# Side-chain substitutions in a minibinder against toxin HigB-1

An arginine projected from a helix of the bacterial toxin HigB-1, offering a binder both a positive charge and a long hydrocarbon stem. The surrounding site mixed polar side chains with leucine, phenylalanine and proline. All structures and binding effects described here were computed, and none was measured in an experiment.

Target sequence: MIESFACKRTQRLFEGAGCSNSFRAFRRQAERKLQLLDSATTLDFLRSPPGNRLEALRGDRQGQYSIRINDQWRICFRFENGAAFDVEIVDYH

Starting minibinder, 91 residues: MFRHYEFRWRGRLYSVYASEDHFLVYVDRDGDGRPDEELVFDANGRLSYYAANISTDDVEFYRARDDPRLQRRFRRVIERARRELERRRRQ

That arginine, target Arg32, initially met binder Glu38, Ala51, Ile54 and Phe61. Each variant was compared with the template, meaning the best design up to that point.

## Glu60 to Leu

Binder Glu60, on strand 6, had no lasting contact with the target. With leucine there, predicted binding was essentially unchanged, and the template stayed. Leucine did not engage the target either, which probably explained the indifference.

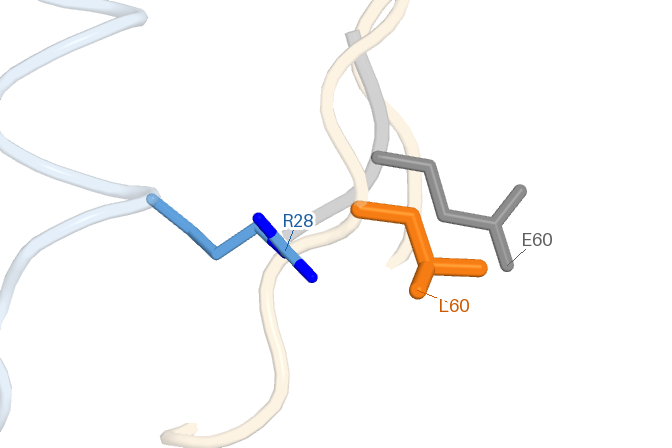
Glu60 to Leu near target Arg28, with the old side chain gray, the new one orange and the target blue. Only one of the repeated predictions is pictured each time, with dashes for its possible hydrogen bonds; the description keeps to bonds found in a majority of the models.

## Phe2 to Val

Phe2, in a binder loop, rested against target Ser48. Valine improved predicted binding and entered the template. It lay against target Asp44 instead; a smaller side chain may have suited this polar spot, though the contacts gave no clear reason.

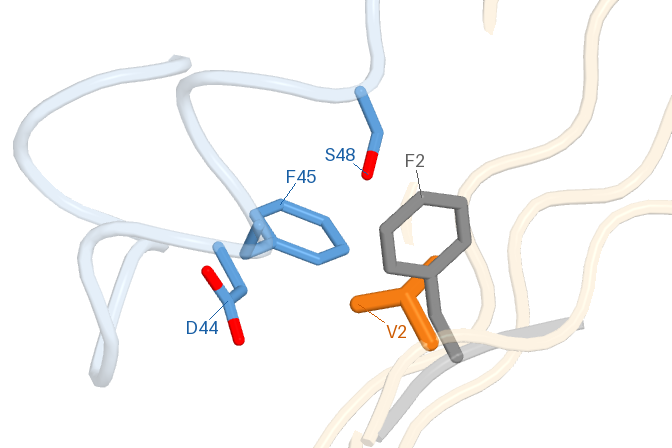
Phe2 to Val, with target Asp44, Phe45 and Ser48.

## Asp21 to Tyr

The binder's loop residue Asp21 hydrogen-bonded to target Thr41. Tyrosine left predicted affinity about level and was not kept. It only grazed Thr41, suggesting that the hydrogen bond contributed little.

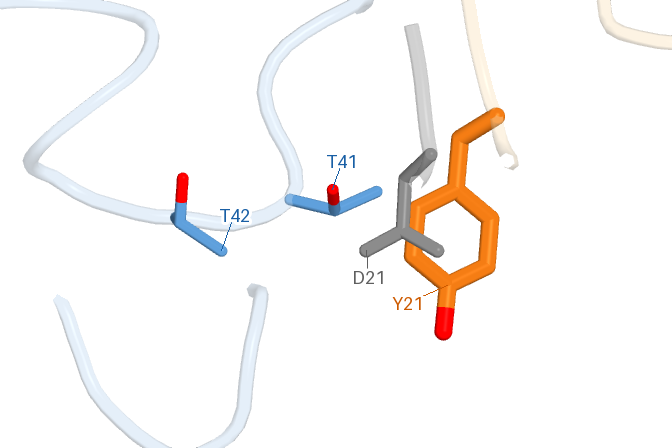
Asp21 to Tyr beside target Thr41 and Thr42.

## Leu24 to Phe

On binder strand 3, Leu24 touched target Phe45 and Pro49. Phenylalanine was predicted to diminish binding, so leucine stayed. The ring met target Leu36 and Phe45 but left Pro49. Although packing was added elsewhere, binder Thr56 lost its backbone hydrogen bond to target Gln29, perhaps because the extra bulk shifted the binder.

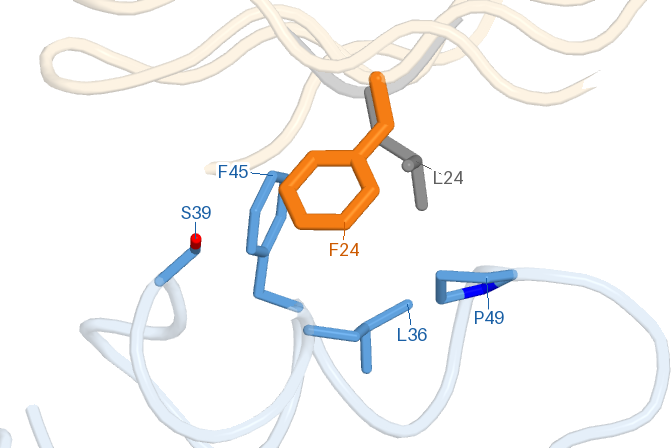
Leu24 to Phe among target Leu36, Ser39, Phe45 and Pro49.

## Ala51 to Leu

Binder Ala51, on strand 5, sat against target Arg32. Leucine brought a large predicted loss and was dropped. The variant could not be placed reliably on the target, possibly because there was room for little more than a methyl group beside the arginine.

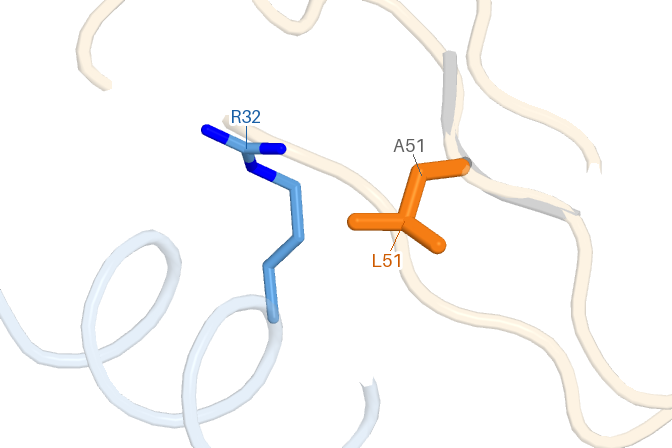
Ala51 to Leu, overlaid on the template's pose, with target Arg32.

## Val59 to Gln

Val59, in a binder loop, contacted target Arg28 and Gln29. Predicted affinity decreased with glutamine, and the template stood. Glutamine still touched Gln29 and hydrogen-bonded to target Arg32 and the Arg28 backbone. However, binder Ile54 and Thr56 lost their backbone hydrogen bonds to Gln29, and binder Tyr26 left target Pro49. These losses apparently outweighed the new bonds.

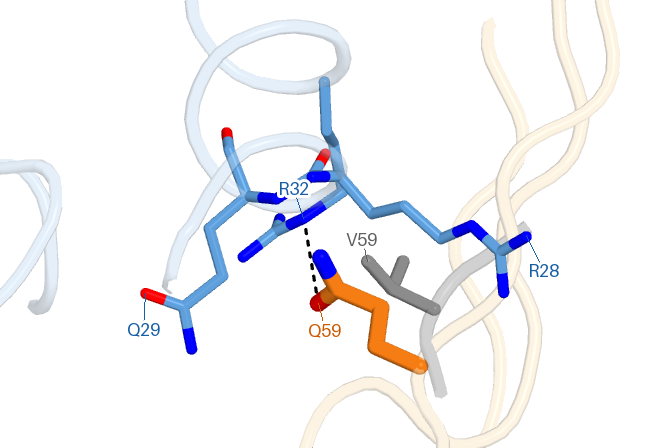
Val59 to Gln, with target Arg28, Gln29 and Arg32.

## Glu38 to Trp

From strand 4, binder Glu38 formed a salt bridge with target Arg32. Predicted binding was sharply reduced by tryptophan, which was discarded. No dependable bound arrangement emerged, and either the missing charge or the added bulk could have been responsible.

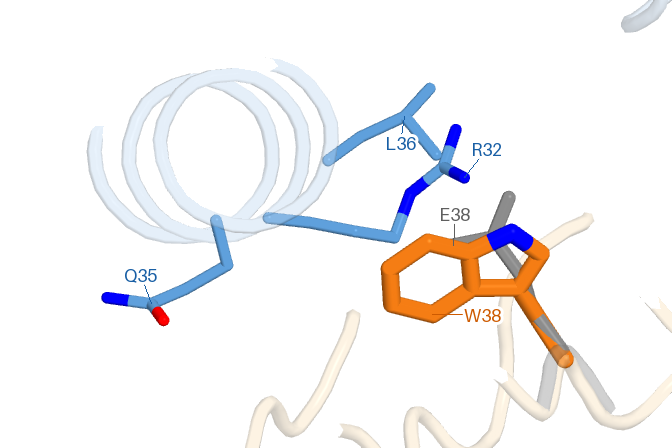
Glu38 to Trp, laid onto the template's pose beside target Arg32, Gln35 and Leu36.

## Ile54 to Leu

The binder's loop residue Ile54 leaned on target Arg32 while its backbone hydrogen-bonded to target Gln29. Leucine gave a predicted loss and was set aside. Both interactions persisted, so the contacts did not explain the result.

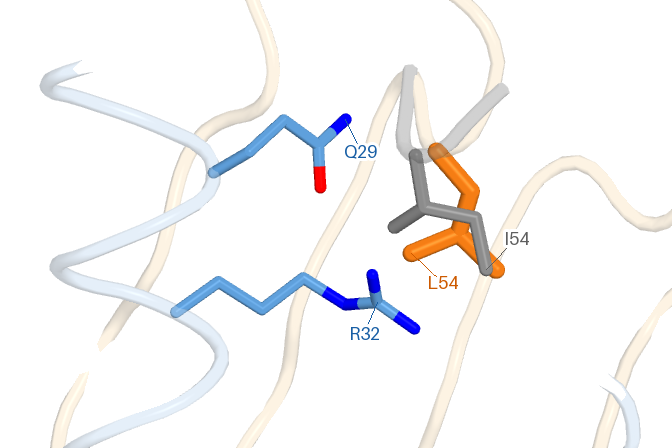
Ile54 to Leu near target Gln29 and Arg32.

## Val40 to Leu

Binder Val40, on strand 4, touched target Phe45. Leucine was predicted to boost binding and was carried forward. It only brushed target Leu36, Ser39 and Phe45, but binder Leu24 gained contact with Leu36, and binder Phe61 with target Arg28 and Arg32. Meanwhile, binder Tyr49 left Leu36, and binder Thr56 lost its bond to target Gln29. The benefit may have come from the wider interface resettling.

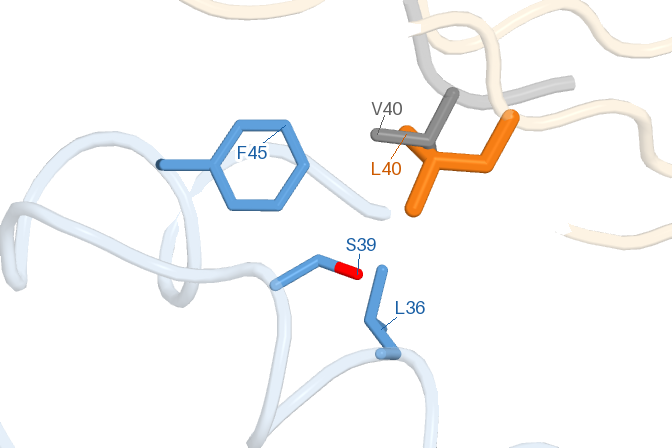
Val40 to Leu, with target Leu36, Ser39 and Phe45.

## Glu38 to Phe

In the updated template, binder Glu38 lay along target Arg32 and paired with its charge. Predicted affinity decreased steeply with phenylalanine, so glutamate remained. The binder's placement became uncertain, suggesting that an aromatic face could not replace the salt bridge.

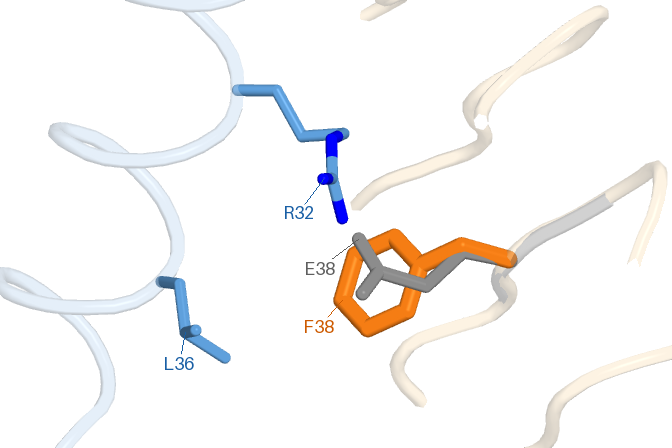
Glu38 to Phe, superimposed on the template's pose, with target Arg32 and Leu36.

## Glu38 to Gln

This substitution exchanged the same binder glutamate, the partner of target Arg32, for its neutral amide. A large predicted loss followed, and the template was retained. No trustworthy complex was obtained. Because glutamine nearly matches glutamate in size, the result pointed to the negative charge as the feature that mattered.

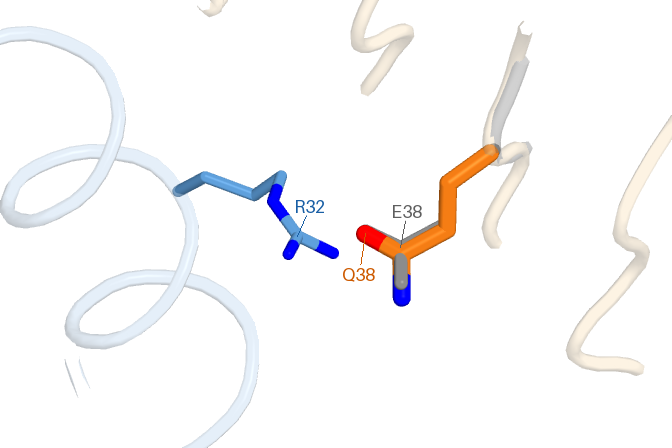
Glu38 to Gln, overlaid on the template's pose beside target Arg32.

## Tyr49 to Glu

Binder Tyr49, on strand 5, rested on target Arg32 and Gln35. Glutamate was predicted to diminish binding greatly and was not adopted. The variant had no well-defined position on the target. The ring's broad packing surface was probably worth more here than another acid near the arginine.

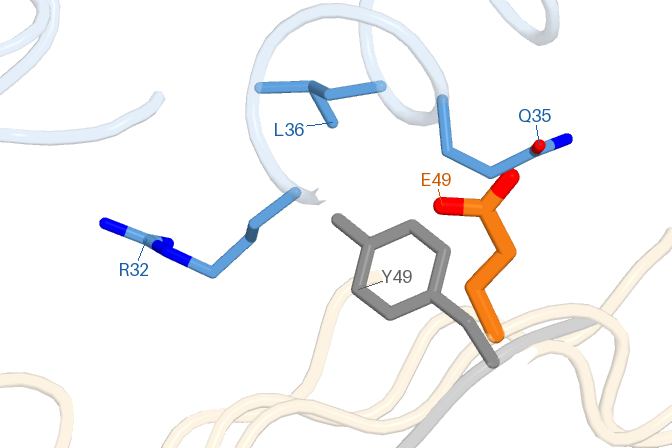
Tyr49 to Glu, laid onto the template's pose, with target Arg32, Gln35 and Leu36.

## Tyr17 to Phe

On binder strand 2, Tyr17 contacted target Ser48 and Pro50. Removing its hydroxyl made little difference to predicted binding, and tyrosine stayed. Phenylalanine kept Ser48 but not Pro50, and binder Ala51 parted from target Arg32. Neither the hydroxyl nor those lost contacts seemed essential.

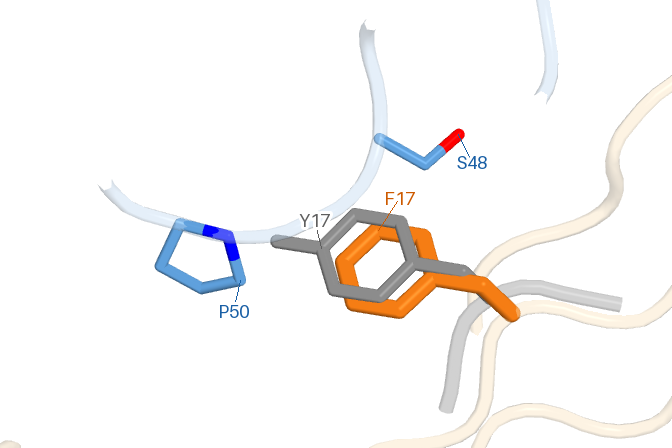
Tyr17 to Phe near target Ser48 and Pro50.

## Val59 to Glu

Binder Val59 still lay against target Arg28 and Gln29. Glutamate produced a predicted gain and joined the template. It preserved both contacts and added a salt bridge to target Arg32. The backbone hydrogen bond to Gln29 passed from binder Ile54 to Thr56, while binder Val2 reached target Ser48 and binder Tyr17 reached target Pro49. Given the predicted loss with glutamine on an earlier template, charge was the likely advantage.

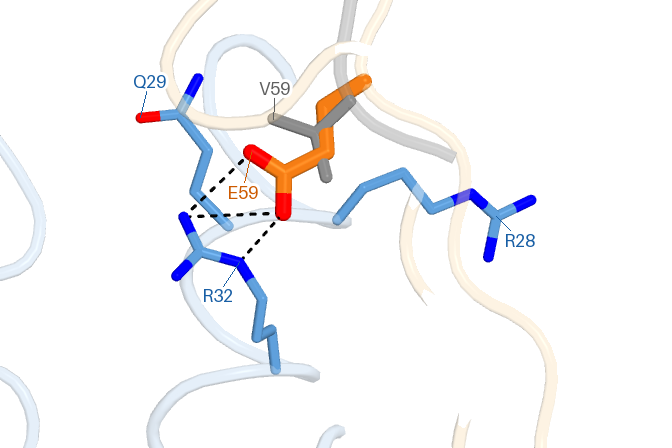
Val59 to Glu, with target Arg28, Gln29 and Arg32.

## Leu40 to Gln

Binder Leu40 now sat against target Phe45. Glutamine reduced predicted binding, so leucine was kept. The amide hydrogen-bonded to target Ser39, binder Val2 picked up Phe45, and binder Arg63 formed a salt bridge with target Glu31. These additions apparently did not repay the loss of leucine's nonpolar contact.

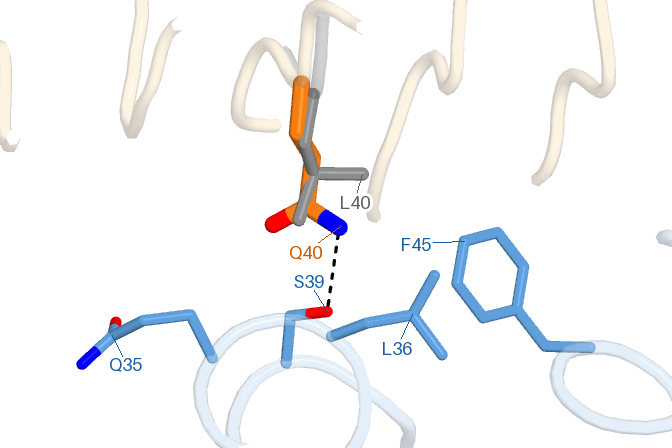
Leu40 to Gln among target Gln35, Leu36, Ser39 and Phe45.

## Leu24 to Trp

Binder Leu24 nestled against target Leu36, Phe45 and Pro49. With tryptophan, predicted affinity decreased sharply, and the variant was dropped. The ring touched the same residues, while binder Val2 lost target Asp44. So small a contact change hardly explained the penalty, but together with the phenylalanine result it suggested limited space.

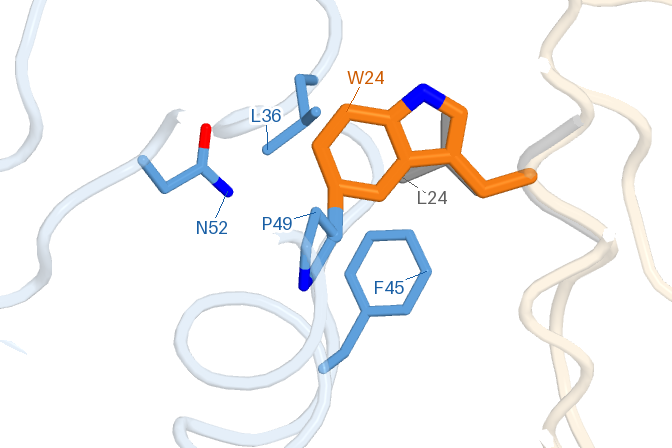
Leu24 to Trp, with target Leu36, Phe45, Pro49 and Asn52.

## Ile54 to Tyr

Binder Ile54 touched target Arg32 in this template. Predicted binding was reduced with tyrosine, and isoleucine remained. Tyrosine also met Arg32, whose packing shifted from binder Glu38 to Glu59. Since leucine had also given a predicted loss, isoleucine's branching close to the backbone may have suited this loop.

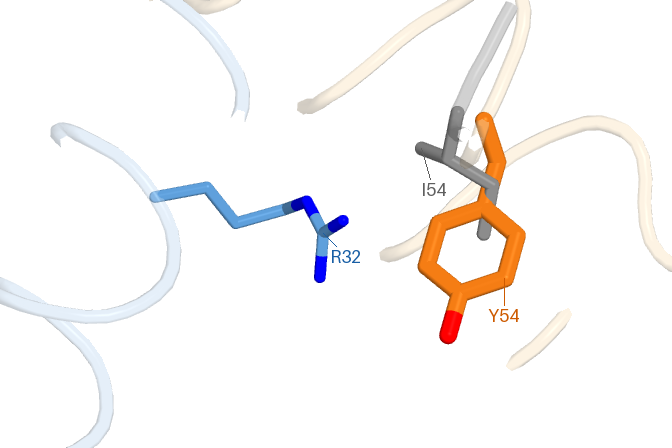
Ile54 to Tyr beside target Arg32.

## The final design and what the predictions favored

The best design combined Phe2 to Val, Val40 to Leu and Val59 to Glu. Its predicted binding was greatly improved over the start, and its interface was modelled with confidence.

Final sequence: MVRHYEFRWRGRLYSVYASEDHFLVYVDRDGDGRPDEELLFDANGRLSYYAANISTDDEEFYRARDDPRLQRRFRRVIERARRELERRRRQ

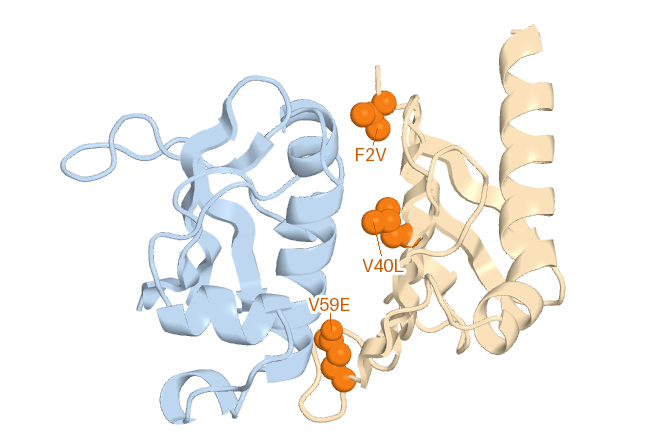
The final complex, with the target pale blue, the binder pale orange and the side chains that differ from the start as orange spheres.

The predictions favored surrounding target Arg32 with both charge and packing. On the binder, that meant glutamates at 38 and 59 for salt bridges, tyrosine at 49 and isoleucine at 54 against the arginine, and a small alanine at 51. Binder Phe61 also contacted this helix but was never varied.

For the nonpolar patch of target Leu36, Phe45 and Pro49, the predictions favored leucines at binder positions 24 and 40. Nearby, valine was preferred to phenylalanine at binder position 2, while positions 17, 21 and 60 each tolerated the one substitution tried. The binder changes to avoid, by these predictions, were removing the charge at 38, placing aromatic rings at 24, putting leucine at 51, swapping isoleucine at 54 for leucine or tyrosine, and introducing glutamate at 49 or glutamine at 40 or 59.